Biochemist: The target is 5-formyltetrahydrofolate cyclo-ligase, a folate metabolism enzyme from Streptococcus. Its sequence is: MKKILRQQTLHQLKALSPAEKQLKDHRLTSAFLASKVYQQSQILALFLAMPFEFDTSVIIQQAQADGKQVLVPKTYGQGRMDFVTYDPDALQVSSFGVREPISDLTVDKEVIDLMLVPGLIWNKEGYRIGYGGGYYDRYLLDFKGRTISLCYAFQQQAFEAEPHDIPVQEVIYESNI

The starting design is a 74-residue minibinder: SLDTPEGRAQYRENEFLYDETKLGIAWLEELLKETAEEIRERGTPEDREFYRYLMEEYNNFQADLRELKAALAQ

Predicted starting complex, target first:
């Protein structure tokens, strides 16, 4: 079941034209920036998008312009992930453009106000199907800040959560905009 | 060790990570397959670079799986 859902969703993500993706990203970005959880947050954990993912770049730029502290993830294998301060001048860029922070100076989980959580598929309860590895589910076990995700209309699907899954508290669904 | 609460907790975490790592491998196998087809159809430098990235991640997940499997065999 979930394998088929992931395959279908990846196909839909890759099939988006640049114009379609730009429109979807703009709508979700506008809704996120207008949200109360964004406006009230000061220390935000935001992901650096892969090419087929929701493009977080505008949110990152706006958060910095709003005087907020932006953190980005760094992974260390075996499900271990931490967040470091975003510094556009201190990123490693892979050969295909994936960006990863150089710093190992991690920021305490307890100071993070809001986390934008990536995924591939969300259900109505806020559970996610991700890319595997368990990074966010493990990190979220004792995370006390607010969690939110942004979901294209086709990424909202029905599925049963697994025992270790941690739902996000809020999802902005494109279908509700 | 399984004789202590800490050892039992670590064992359960390793079981979770093992399952998640297997899911990640399955996902990467599908991405690799699809990207290889895209390379054959259009052959862009971006497709080839993405394939290399996916292979690197696949090898990392395979190494993680081997370590987790050894840890669970205690």
């Amino acid at each position: 079941m979930k394998k088929i859902l992931r395959q279908q969703t990846l196909h839909q993500l890759k099939a988006l034209s640049p114009a379609e993706k730009q429109l979807k990203d703009h709508r979700l970005t506008s809704a996120f920036l207008a949200s109360k959880v964004y406006q009230q947050s000061q220390i935000l954990a935001l992901f650096l998008a892969m090419p087929f993912e929701f493009d977080t770049s505008v949110i990152i730029q706006q958060a910095q312009a709003d005087g907020k502290q932006v953190l980005v993830p760094k992974t260390y294998g075996q499900g271990r992930m931490d967040f470091v301060t975003y510094d556009p001048d201190a990123l490693q860029v892979s050969s295909f453009g994936v960006r990863e922070p150089i710093s190992d100076l991690t920021v305490d989980k307890e100071v993070i106000d809001l986390m934008l959580v990536p995924g591939l598929i969300w259900n109505k309860e806020g559970y996610r199907i991700g890319y595997g590895g368990g990074y966010y589910d493990r990190y979220l076990l004792d995370f006390k800040g607010r969690t939110i995700s942004l979901c294209y209309a086709f990424q909202q699907q029905a599925f049963e959560a697994e025992p270790h899954d941690i739902p996000v508290q809020e999802v902005i669904y494109e279908s509700n905009i | 060790s399984l004789d202590t609460p800490e050892g039992r907790a670590q064992y359960r975490e390793n079981e979770f990570l093992y399952d998640e790592t297997k899911l990640g491998i399955a996902w990467l196998e599908e991405l690799l397959k699809e990207t290889a087809e895209e390379i054959r159809e259009r052959g862009t430098p971006e497709d080839r670079e993405f394939y290399r990235y996916l292979m690197e991640e696949y090898n990392n997940f395979q190494a993680d799986l081997r370590e987790l499997k050894a840890a669970l065999a205690q």

Where does it sit?

Structural biologist: Its two helices lie against a target helix carrying Leu10 and Lys14, a glycine-rich loop around Gly133, and loops bearing Phe52, Gln78 and Phe96. All the structures and outcomes here are computed predictions, untested by experiment.

Biochemist: Call the best design so far the template. Binder Glu20 lies against target Gly133 and Gly134, hydrogen bonding to their backbone. Does E20Q reduce affinity?

Structural biologist: Yes, predicted affinity decreases, so the template stays. The variant has no reliable placement on the target. Perhaps the loop prefers a charged carboxylate to a neutral amide.

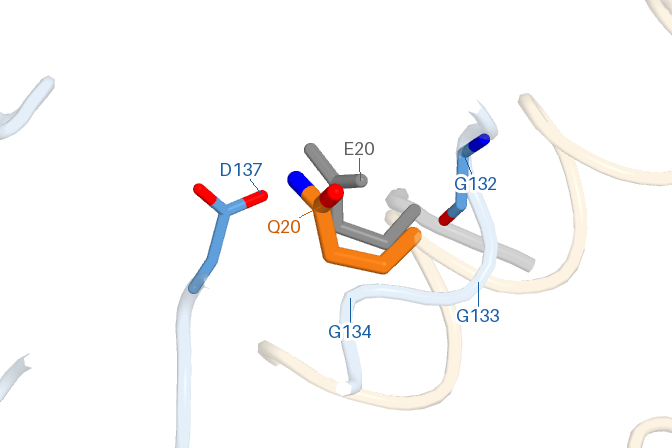
E20Q beside target Gly133 and Gly134, with the old side chain gray, the new one orange and target residues blue. The close-ups each come from a single predicted structure, whose polar contacts are dashed; a bond that most other predictions lack is treated as absent in the text.

Biochemist: Binder Glu13 forms a salt bridge with target Arg138. Should the E13M variant bind worse than the template?

Structural biologist: No, it is predicted to bind better and becomes the template. Met13 rests against Arg138. Arginine has a long hydrocarbon stem, and covering it may be worth more than a salt bridge competing with water.

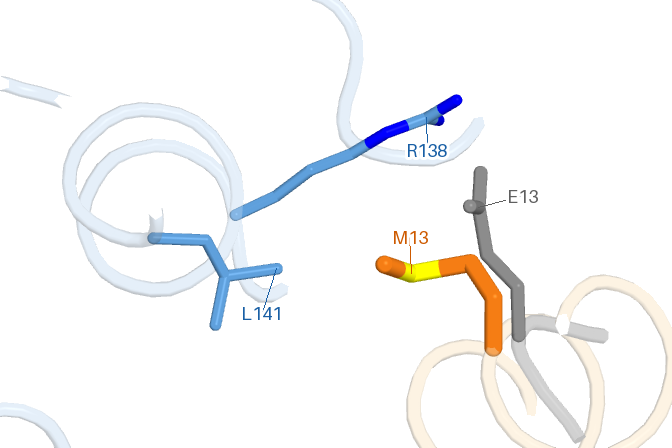
E13M with target Arg138 and Leu141.

Biochemist: Binder Glu34 only grazes target Leu10 and Lys14. Does the E34L variant hold on as well as before?

Structural biologist: Yes, and even better in the prediction, so the edit carries forward. Leu34 settles against both residues, probably extending the nonpolar contact along that target helix.

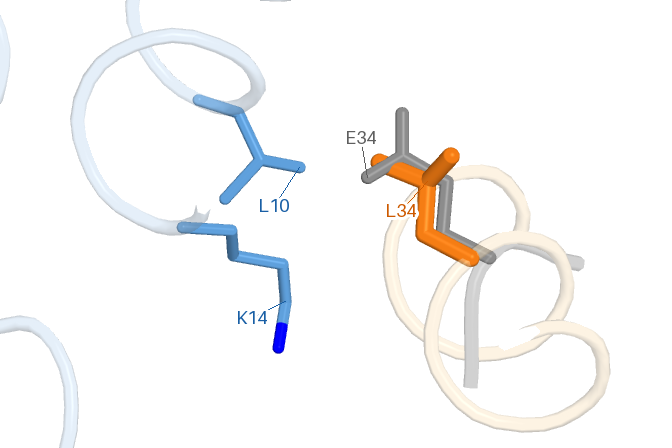
E34L with target Leu10 and Lys14.

Biochemist: Binder Leu31 touches target Leu10 and Phe52. Does L31W reduce affinity?

Structural biologist: Yes, modelled affinity falls, and Leu31 stays. Tryptophan keeps both partners and also reaches target Lys14, so the contacts alone don't explain the loss. Its bulk may fit awkwardly there.

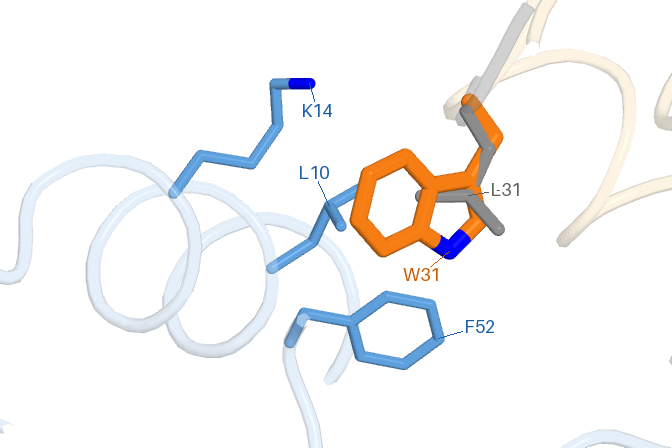
L31W with target Leu10, Lys14 and Phe52.

Biochemist: Binder Phe50 sits against target Met50, Pro51 and Phe52. Should we expect F50W to bind worse than the template?

Structural biologist: Yes, it is predicted to be worse, so we keep phenylalanine. Trp50 trades target Met50 for Phe96. Elsewhere, binder Leu31 loses target Phe52, while binder Glu57 gains target Ser95. The larger ring may be nudging the surrounding interface out of place.

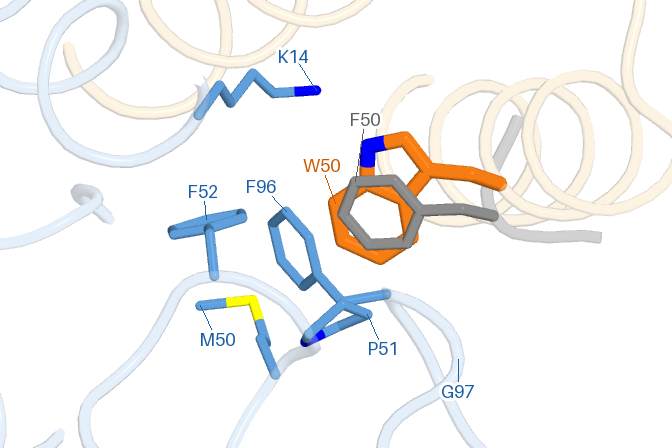
F50W with target Met50, Pro51, Phe52 and Phe96.

Biochemist: In this template, binder Glu20 hydrogen bonds to the glycine-rich loop while lying near target Asp137 and Asp165. Does the E20H variant hold on as well?

Structural biologist: No, its predicted hold is far weaker, and the edit is dropped. No dependable arrangement of the complex emerges. Histidine removes a negative charge near two others, but apparently that cannot make up for losing glutamate's fit to the loop.

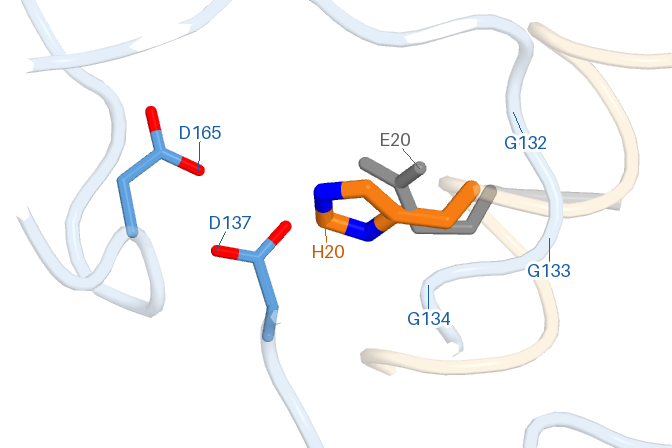
E20H laid onto the template's pose, with target Gly133, Gly134, Asp137 and Asp165.

Biochemist: Binder Tyr53 contacts target Met50, Phe96 and Val98. Does Y53I lower affinity?

Structural biologist: No, computed affinity seems steady, and the template keeps tyrosine. Ile53 touches target Phe96 and Gly97, while binder Leu31 gains target Phe96 and binder Glu57 gains target Ser95. These new contacts may offset the lost ones.

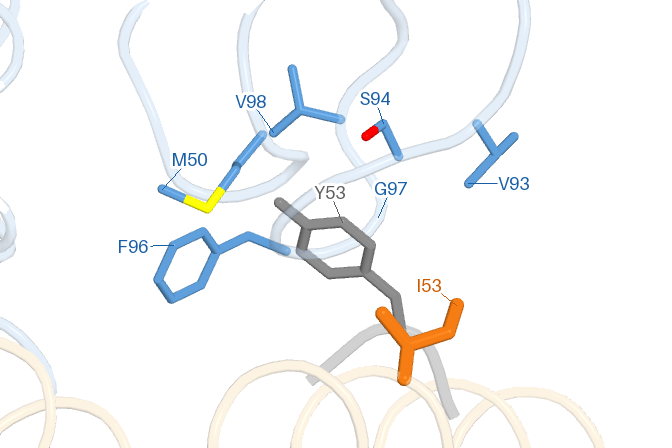
Y53I with target Met50, Phe96, Gly97 and Val98.

Biochemist: E20I replaces binder Glu20, the partner of target Gly133 and Gly134, with isoleucine. Should that bind worse than the template?

Structural biologist: Yes, far worse by prediction, so Glu20 remains. The binder's position is too uncertain to read contacts from. Isoleucine's side chain cannot hydrogen bond, which probably leaves the loop's polar backbone without a partner.

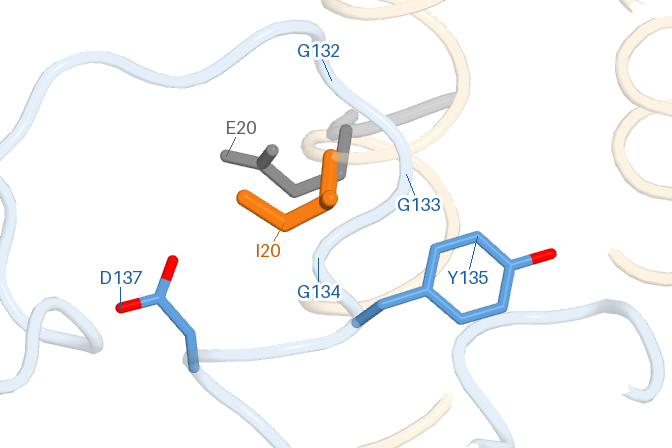
E20I laid onto the template's pose, with target Gly132, Gly133, Gly134 and Tyr135.

Biochemist: F50Y adds a hydroxyl to the binder ring that meets target Met50, Pro51 and Phe52. Does this variant keep its grip?

Structural biologist: No, it is expected to hold far less well and is set aside. It finds no convincing docked position. Burying a hydroxyl without a partner is costly, and together with the tryptophan result this suggests a snug, nonpolar site.

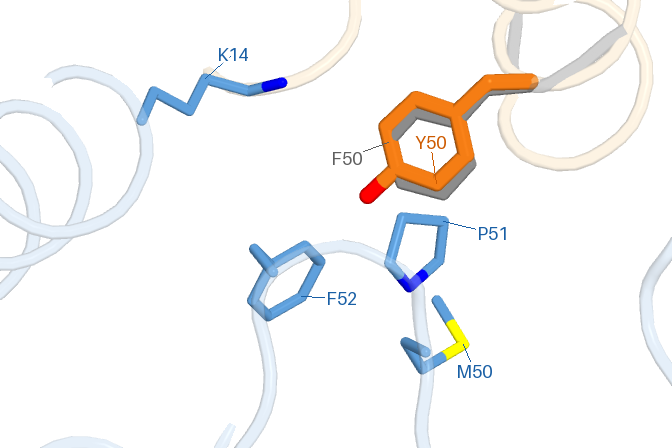
F50Y laid onto the template's pose, with target Met50, Pro51 and Phe52.

Biochemist: Take E20Q on the template carrying Met13 and Leu34, where Glu20 still meets target Gly133 and Gly134. Does it reduce affinity here?

Structural biologist: Yes, predicted affinity drops sharply, and the template is unchanged. Again there is no trustworthy placement. Glutamine is nearly glutamate's shape, so charge is the likely difference: backbone NH groups in glycine-rich loops often cradle anions. That would fit histidine and isoleucine too.

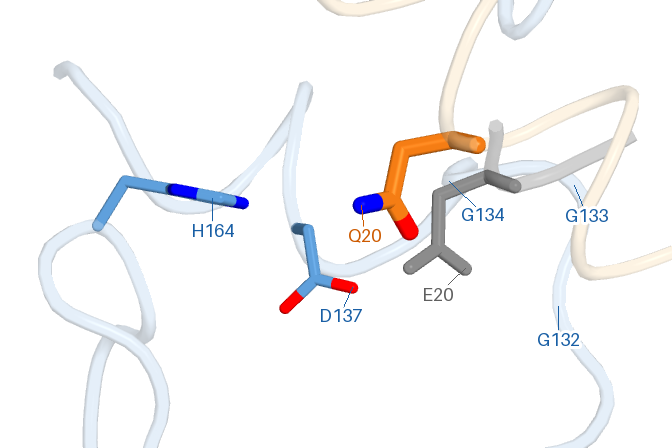
E20Q with target Gly133, Gly134, Asp137 and His164.

Biochemist: Binder Phe16 lies against target Gly134, Asp137 and His164. Should the F16Y variant bind worse than the template?

Structural biologist: No, it is predicted to bind about the same, and Phe16 stays. Tyrosine keeps Gly134 and His164 but loses Asp137, which is also no longer close to binder Glu20. A lost contact and an eased repulsion might cancel out.

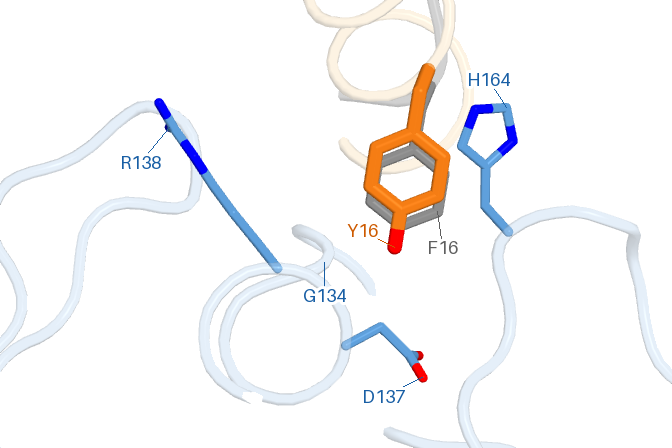
F16Y with target Gly134, Asp137 and His164.

Biochemist: Binder Trp27 nestles among target Leu10, Phe52, Leu120 and Tyr131. Does the W27F variant hold on as well as before?

Structural biologist: Yes, and far better in the prediction, making it the new template. Phe27 touches the same residues, so the gain isn't explained by new partners. The smaller ring may sit more comfortably in this hydrophobic pocket, with no indole NH to bury.

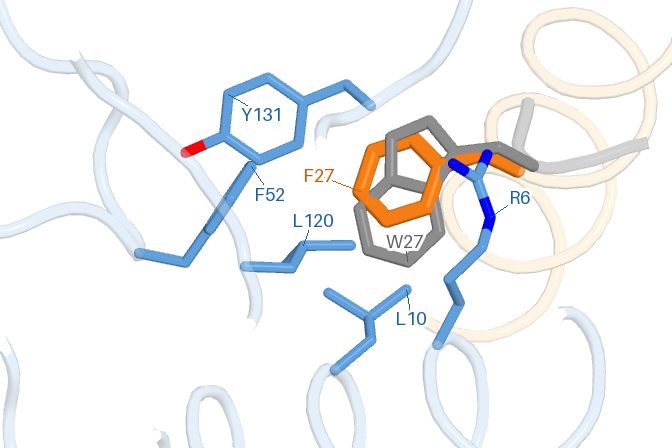
W27F with target Leu10, Phe52, Leu120 and Tyr131.

Biochemist: Binder Glu67 hydrogen bonds to target Gln78. Does E67D reduce affinity?

Structural biologist: No, modelled affinity seems level, and the template retains Glu67. The shorter aspartate only brushes Gln78, which suggests that this hydrogen bond contributes little.

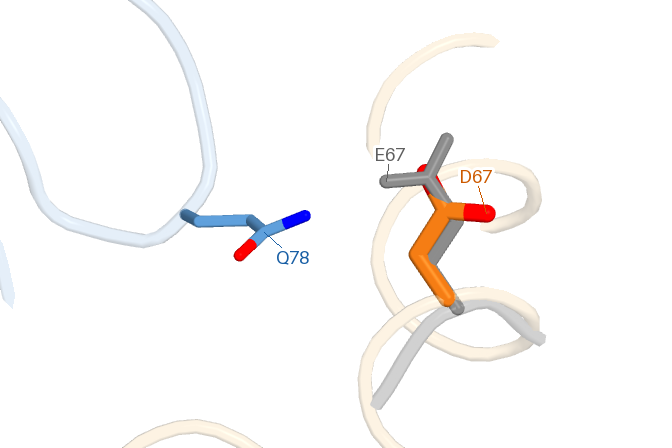
E67D with target Gln78.

Biochemist: Binder Glu38 makes a salt bridge with target Lys14. Should the E38K variant bind worse than the template?

Structural biologist: Yes, it is predicted to bind far worse, so Glu38 is kept. Lys38 makes no lasting contact with the target, probably because attraction to Lys14 has become repulsion. Binder Tyr53 gains target Val93 and Gly97, and binder Glu57 gains target Ser95, but these apparently don't compensate.

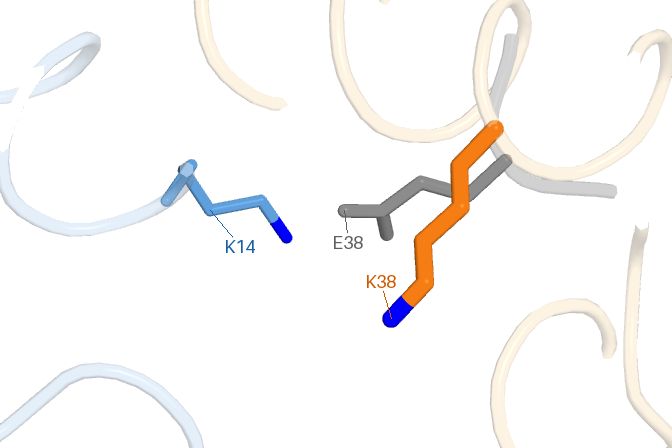
E38K with target Lys14.

Biochemist: Binder Gly24 lightly touches target Arg6, Tyr131, Gly132 and Gly133. Does the G24P variant still hold on as well?

Structural biologist: No, its computed hold is much weaker, and glycine stays. The variant cannot be placed with any certainty. Proline lacks the backbone NH that a helix needs and adds bulk, so it could distort the binder's first helix, crowd the target loop, or both.

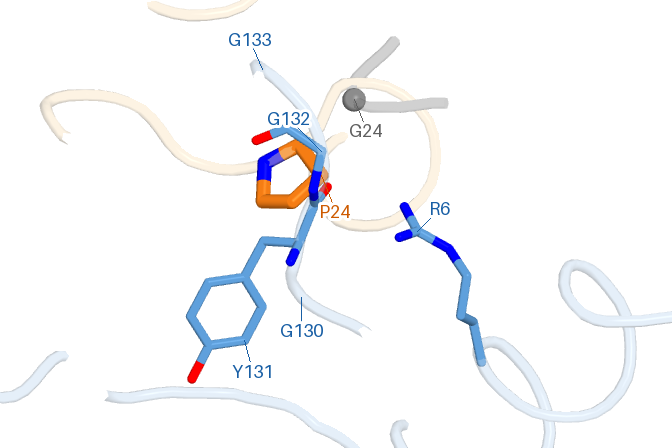
G24P laid onto the template's pose, with target Arg6, Tyr131, Gly132 and Gly133.

Biochemist: Which design is best overall?

Structural biologist: The one carrying E13M, W27F and E34L, which is predicted to bind far better than the start and has a confidently modelled interface. Its sequence is: SLDTPEGRAQYRMNEFLYDETKLGIAFLEELLKLTAEEIRERGTPEDREFYRYLMEEYNNFQADLRELKAALAQ

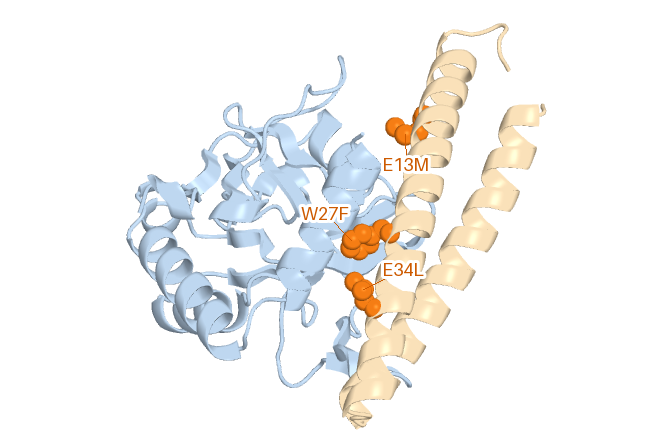
The whole final complex, with the target pale blue, the binder pale orange and side chains that differ from the start as orange spheres.

Biochemist: So what does this target want from a binder?

Structural biologist: The predictions favor two glutamates on the binder: Glu20 against the glycine-rich loop, despite the target's nearby aspartates, and Glu38 opposite target Lys14. Charge pairing isn't always preferred, since methionine does better than glutamate at binder position 13, beside target Arg138.

They also favor nonpolar side chains of the right size: binder Phe27 in the hydrophobic pocket, Leu31 and Leu34 along target Leu10 and Lys14, and binder Phe50 against target Pro51 and Phe52. Binder positions 16, 53 and 67 look more forgiving, though each is judged on a single alternative.

On the binder, the predictions argue against tryptophan at 27, 31 or 50, tyrosine at 50, proline in place of Gly24, lysine at 38, and giving up the carboxylate at 20.